Side-chain swaps in a minibinder against NapD

A lone tryptophan sits on a helix of the bacterial chaperone NapD, in a site otherwise made largely of strands. A 94-residue minibinder meets this target with a helix, two strands and a C-terminal tail. All structures and binding effects here are computed, not measured, and may be mistaken.

Target: MDISGLIIDTQEGAMDRVAAAVAALDGVEILRTVEPSRLLALVEADGIDPSMQLTEQIWAIPGVAAINLTCHYHDVEGDDDRRAGGAASLVDRIAPGRR

Starting binder: QNFYDPYKVEVKYKENDKEFIAEFKLYYKYNGGVLEVKFVFKDGKLTVTRSDDKEGSEKVETRKVKSDLTIKDKMKIIFEYFDDNDIYLFSLYR

Co-folded model of the target and the binder:
Amino acid sequence: MDISGLIIDTQEGAMDRVAAAVAALDGVEILRTVEPSRLLALVEADGIDPSMQLTEQIWAIPGVAAINLTCHYHDVEGDDDRRAGGAASLVDRIAPGRR
Amino acid sequence: QNFYDPYKVEVKYKENDKEFIAEFKLYYKYNGGVLEVKFVFKDGKLTVTRSDDKEGSEKVETRKVKSDLTIKDKMKIIFEYFDDNDIYLFSLYR
Repeated sequence: MDISGLIIDTQEGAMDRVAAAVAALDGVEILRTVEPSRLLALVEADGIDPSMQLTEQIWAIPGVAAINLTCHYHDVEGDDDRRAGGAASLVDRIAPGRR
Repeated sequence: QNFYDPYKVEVKYKENDKEFIAEFKLYYKYNGGVLEVKFVFKDGKLTVTRSDDKEGSEKVETRKVKSDLTIKDKMKIIFEYFDDNDIYLFSLYR
């Protein structure tokens, strides 16, 4: 299970269309709309690859100007203690040359 | 690629029947700084500890939360904290 927090900035006048398209995606929930052009969306998916696919689908929506990844939870197999890596893993896959 | 985004992010989660802990360390290239943010959900309370090594400061906030929050609910709270405080892990622009 992966949970990602995305801030989506839209082009002027596009917020309603983008919000409707984002809300139509399975596993995506809009948490906030901030006029005139900002959406907060939570992405829940069954693994890192489906999370990336949903993020790429959002990026492809006409009227999306920017996406900011704010947090990422990745449920790793183990006991009560887990190693860090969820958000870093997603960033590495999306932008591998960024380091 | 935003120069002001962290170049390295370390995240650690701990979950058991008593608590949920999320620890973030964000490393910045522009000033060499490290921002640490720790969220502790325990006993119907959320404690957020924010430490910025460049300012030499630590801030601790505690508030009441429902004791039956799901992991998804807790992540929503963490996400909203990051949004409220302009903390981003990665940005894409057209």

Each round applies swaps to the template, the best binder so far.

Round 1 tries V11D/K72S/F90A/Y93H, and the result is expected to be a weaker binder. On the helix, serine trades K72's salt bridges to target E29 and E44 for a hydrogen bond. In the tail, alanine loses F90's packing against target V91, I94, A95 and R98. The binder shifts, and either loss could contribute. The template stays.

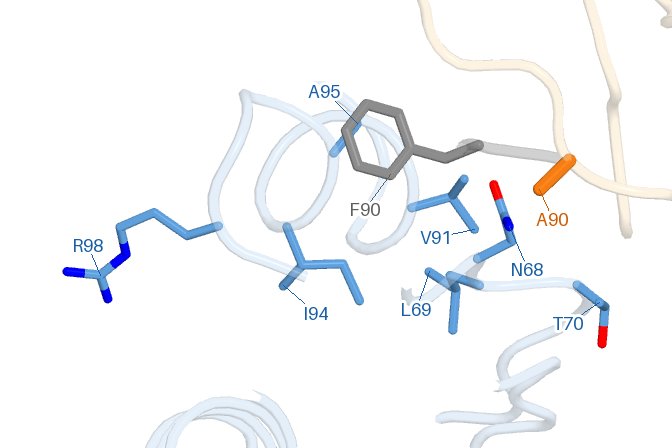
F90A near target L69, V91 and I94, with the old side chain gray, the new one orange and target residues blue. Dashes in these pictures mark polar contacts in a single prediction; the description keeps to bonds found in a majority of the models.

Round 2, K76M/F82V/L92F/Y93E, is expected to give a much weaker binder. In the template, K76 pairs with target E29, F82 rests on target T70 and C71, and L92 meets the tryptophan, target W59. The variant cannot be placed reliably, so its contacts offer no explanation.

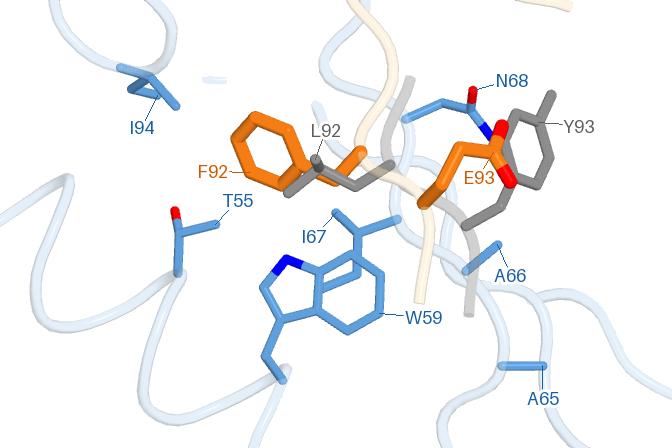
L92F/Y93E with target T55, W59 and I67.

With V11T/E15V/F82L/L89M, round 3 is expected to yield a stronger binder, and it becomes the template. On the first strand, V15 settles against target Y73, which glutamate only grazed; a nonpolar side chain plausibly suits that ring better. L82 and M89 keep target T70 but release C71, while binder L92 gains target I94. No swap can be credited alone.

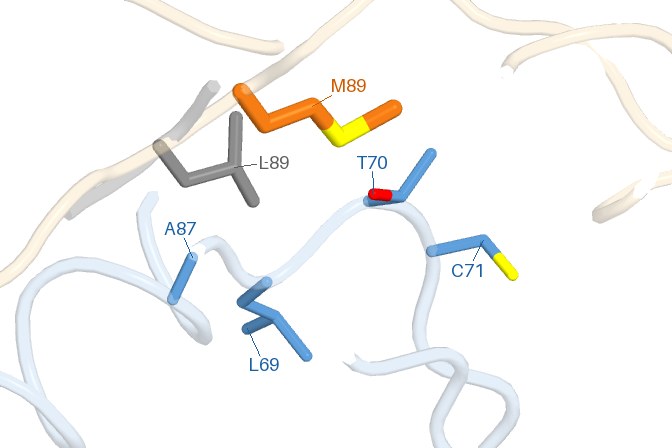
L89M beside target L69, T70 and C71.

Round 4 brings F79T/L92K, expected to be a weaker binder. From the helix, F79 spreads across target G5, L6, I7, L31, L40, T70 and C71, where the glycine presumably leaves room for a ring. Threonine reaches only G5 and L31 of that patch. K92 keeps its backbone bond to target I67 but loses I94.

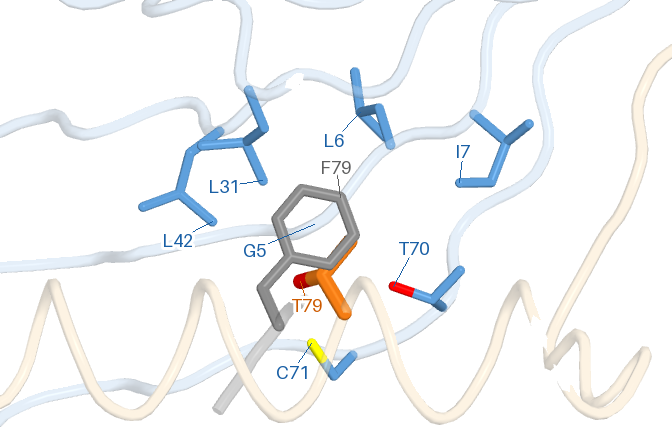
F79T among target G5, I7, L31 and C71.

In round 5, I71Y/F79N is expected to make a much weaker binder. Polar N79 leaves the hydrophobic patch and merely brushes target L42, while binder Y71 loses isoleucine's packing on target M1 and Y73. The binder moves, suggesting that its helix has lost anchorage.

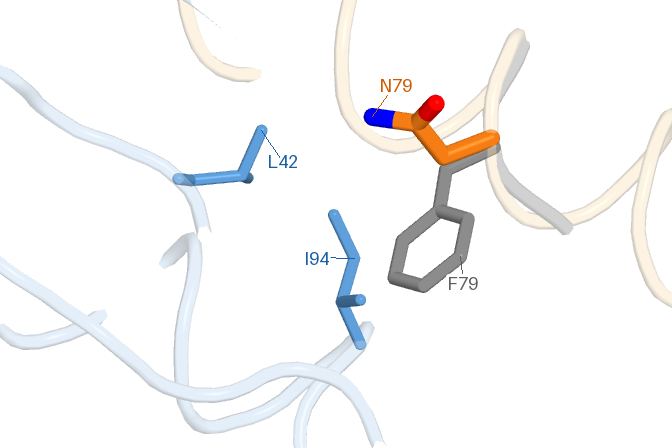
F79N with target L42 and I94, the old binder overlaid on the new pose.

Round 6, F20Y/D83E, is expected to bind about as well as the template, which stays. Y20 on the second strand still lies against target Y73, and E83 on the helix preserves the salt bridges to target R32 and R38. Both swaps conserve the existing chemistry.

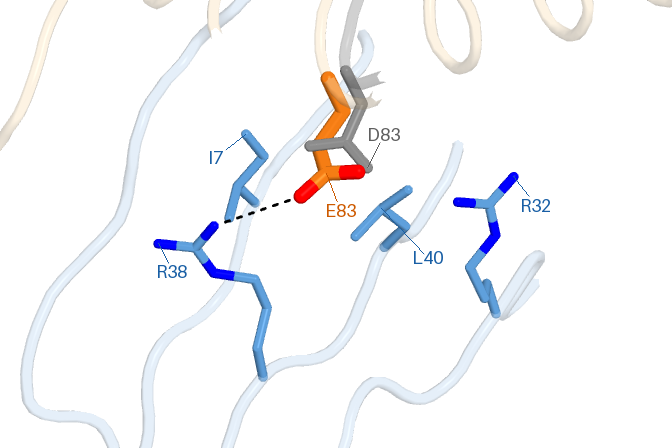
D83E with target I7, R32, R38 and L40.

Round 7 tests E10D/Y88T, which is expected to be a stronger binder and is carried forward. Binder position 10 has no lasting contact either way. T88 gives up tyrosine's packing on target I7 and N68 and its hydrogen bond to R38. Further along the tail, however, L92 gains packing on target I67 and L69, and binder Y93 reaches target T55. The smaller residue may let the tail settle differently.

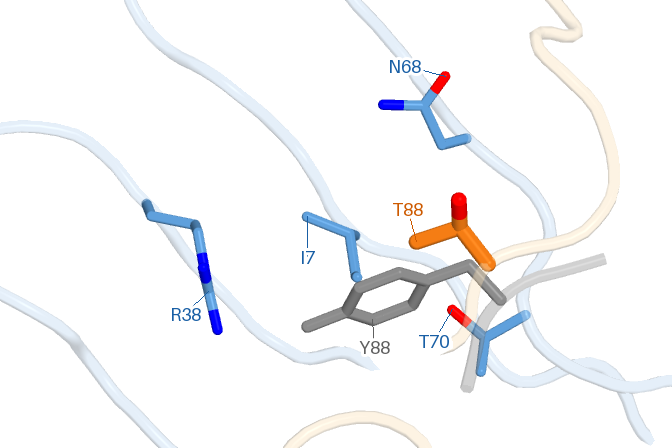
Y88T near target I7, R38 and N68.

For round 8, V15Y/I71W/K72Y/K76V, the expectation is a much weaker binder. Replacing both helix lysines removes their salt bridges to the target's E29 and E44 patch, leaving a hydrogen bond from binder Y72. Binder positions 15 and 20 also slip off target Y73. The added reach of W71 to target I3 apparently cannot compensate.

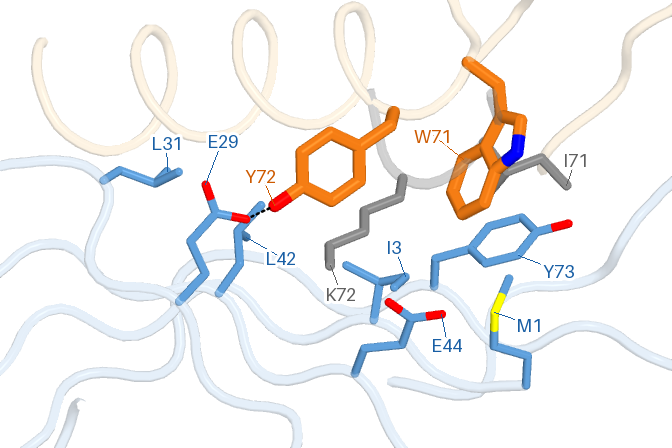
K72Y/I71W with target I3, E29, E44 and Y73.

Round 9 makes T88H/R94E, with essentially no change expected in binding, so the template stands. Before and after, these tail residues only skim the target, which may be why even a charge reversal is tolerated.

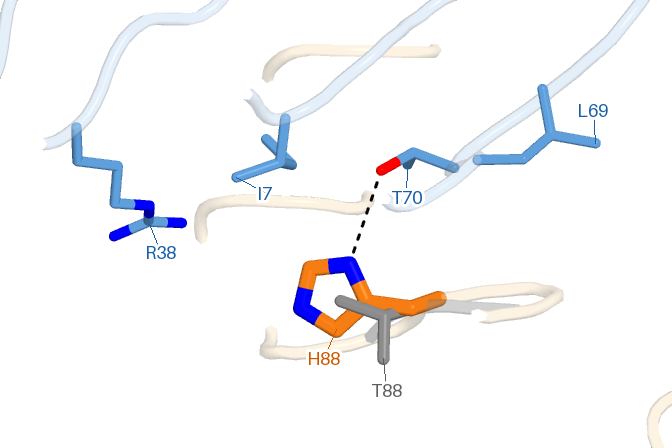
T88H near target I7, L69 and T70.

V9I/I87M, in round 10, is expected to be a weaker binder. Neither position engages the target much in either form, so direct contacts do not explain it. The cost may be indirect, since binder M89 and F90 lose their backbone hydrogen bonds to target L69.

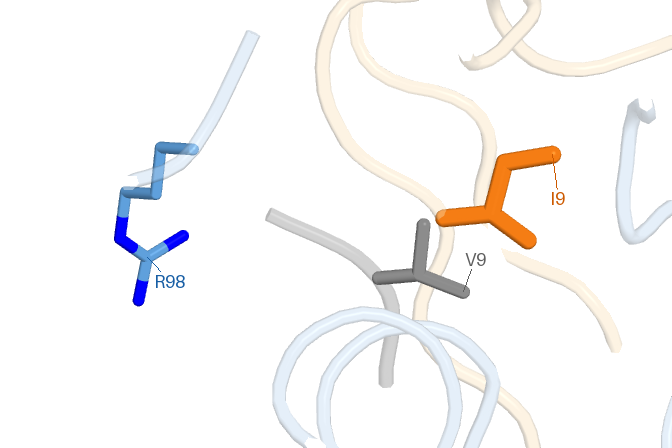
V9I with target R98.

Round 11 combines K14E/I71T/L92G/Y93M, and a weaker binder is expected. G92 retains the backbone bond to target I67 but has no side chain to lay against I67, L69 and I94. Binder M93 loses tyrosine's packing on target T55 and W59, and binder E14 leaves target R82. Thinner tail packing is a plausible cause.

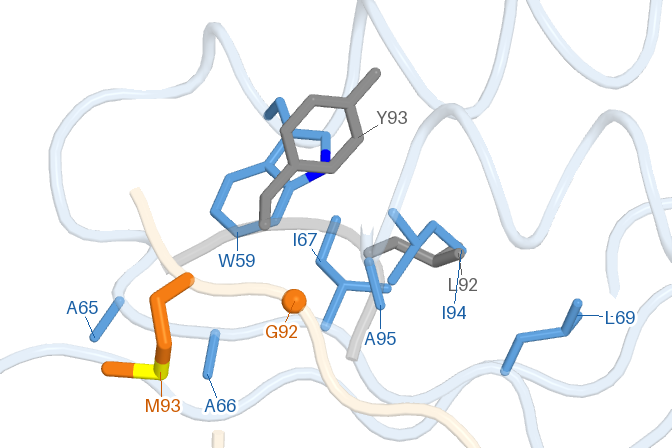
L92G/Y93M with target W59, I67, L69 and I94.

Round 12, F79Q/Y93D, is expected to produce a weaker binder. Glutamine hydrogen-bonds to the backbone of target L6 and A41 but lacks the ring's packing on I7, L31 and T70. Binder D93 hardly reaches target W59. The new polar bonds seem a poor exchange for the lost nonpolar surface.

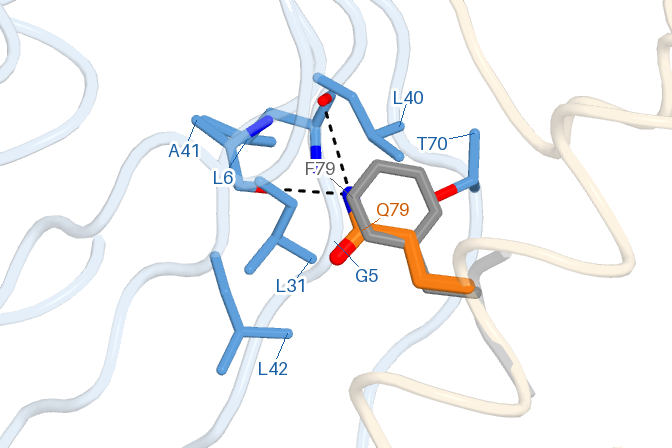
F79Q among target G5, L6, L40 and A41.

In round 13 the swaps are K8E/F20I/L82M/F90Y, expected to give a weaker binder. Y90 adds contacts with target A87 and A88, and binder M82 still meets target T70. However, I20 loses the phenylalanine's hold on target Y73, and binder Y93 comes away from target T55 and W59. These losses may outweigh the gains.

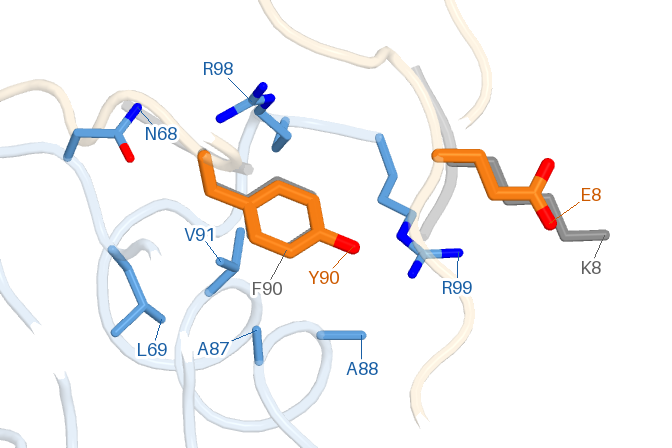
F90Y/K8E with target L69, A87, A88, V91 and R98.

Round 14 applies K8W/D83Q/M89L/L92N and is expected to be a much weaker binder. Neutral Q83 drops the salt bridges to target R32 and R38. Binder N92 abandons both leucine's hydrophobic contacts and its backbone bond to target I67, turning to N68 instead. The binder is displaced, perhaps because the tail has lost its pairing.

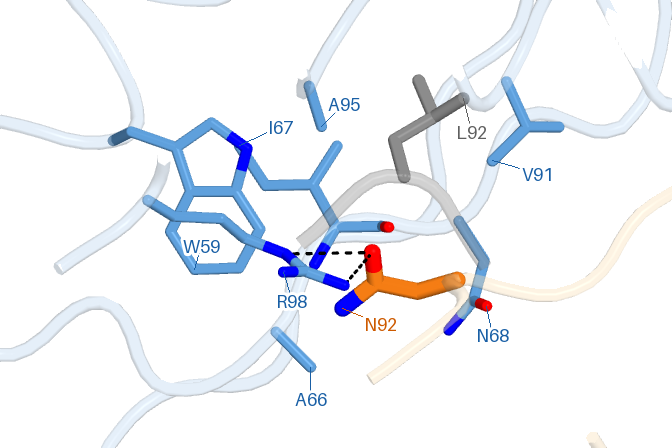
L92N near target W59, I67 and N68.

Round 15 makes D83A/Y93E, expected to be a stronger binder, and both swaps enter the template. A83 keeps target L40 without the arginine salt bridges, and E93 only grazes target W59. Elsewhere, binder F79 gains target A41, binder F24 meets target C71, and binder D5 hydrogen-bonds to target N68. Alanine may let the helix seat more closely. The result also suggests that losing those salt bridges does not by itself explain round 14.

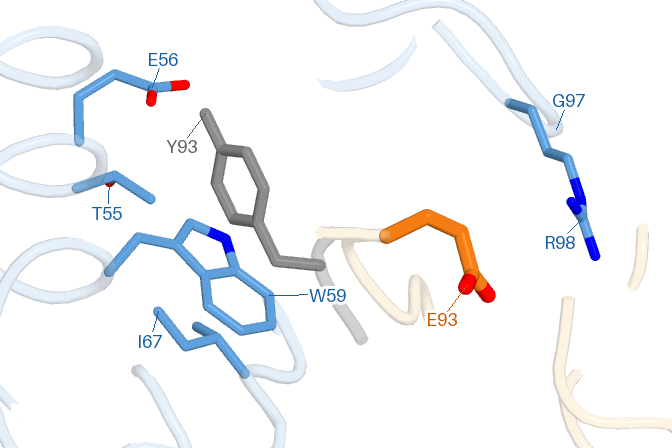
Y93E near target T55, W59 and I67.

From Y13I/K76P/E80K/F90L in round 16, a much weaker binder is expected. Proline removes a salt bridge to target E29 and probably strains the helix. K80 puts a positive charge beside target R32, formerly its salt-bridge partner. Binder I13 loses the hydrogen bond to target H72, and L90 covers less of the target than phenylalanine does.

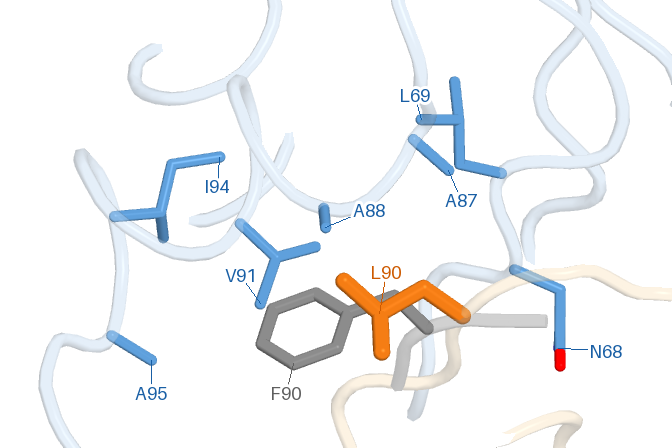
F90L with target L69, V91 and A95.

Round 17 tries Y13E/L92I, expected to be a weaker binder. E13 still touches target Y73 but loses tyrosine's packing and hydrogen bond at target H72. Binder I92 keeps target I94 and the backbone bond to I67, yet no longer packs against the latter. Side-chain shape may matter at either position.

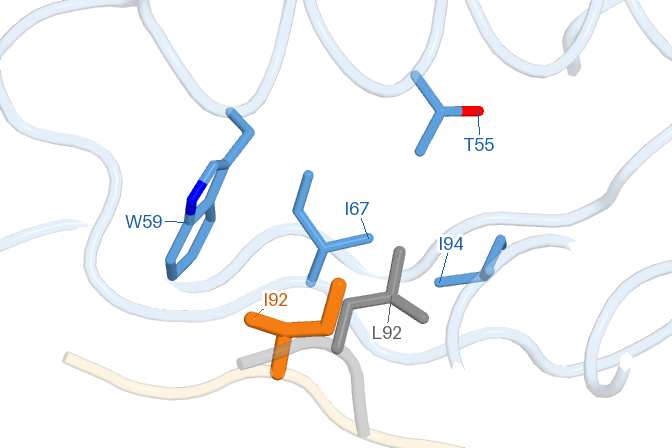
L92I with target W59, I67 and I94.

The best design is the round 15 template, carrying E10D/V11T/E15V/F82L/D83A/Y88T/L89M/Y93E. It is expected to be a much stronger binder than the start.

Final binder: QNFYDPYKVDTKYKVNDKEFIAEFKLYYKYNGGVLEVKFVFKDGKLTVTRSDDKEGSEKVETRKVKSDLTIKDKMKIIFEYLADNDITMFSLER

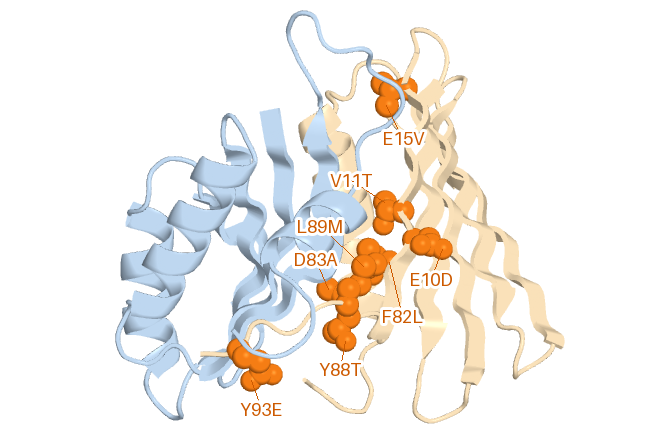
The final complex, with the target pale blue, the binder pale orange and side chains that differ from the start as orange spheres.

The predictions favor a binder helix with phenylalanine at 79 over the hydrophobic patch around target G5, lysines at 72 and 76 facing target E29 and E44, and acidic residues at 80 and 84 beside target R32. On the binder's strands, they favor Y13, a nonpolar residue at 15 and an aromatic one at 20, gathered around target H72 and Y73. The tail does best with its backbone paired to target I67 and L69, and with F90 and L92 against the nonpolar surface extending to target V91 and I94. Small residues suffice at binder positions 83 and 88, and 93 need not be aromatic.

The predictions disfavor polar replacements at binder position 79, replacing F90 or L92, removing the helix lysines, proline in the helix, and positive charge beside target R32. Every round changes several residues together, so each preference remains an inference.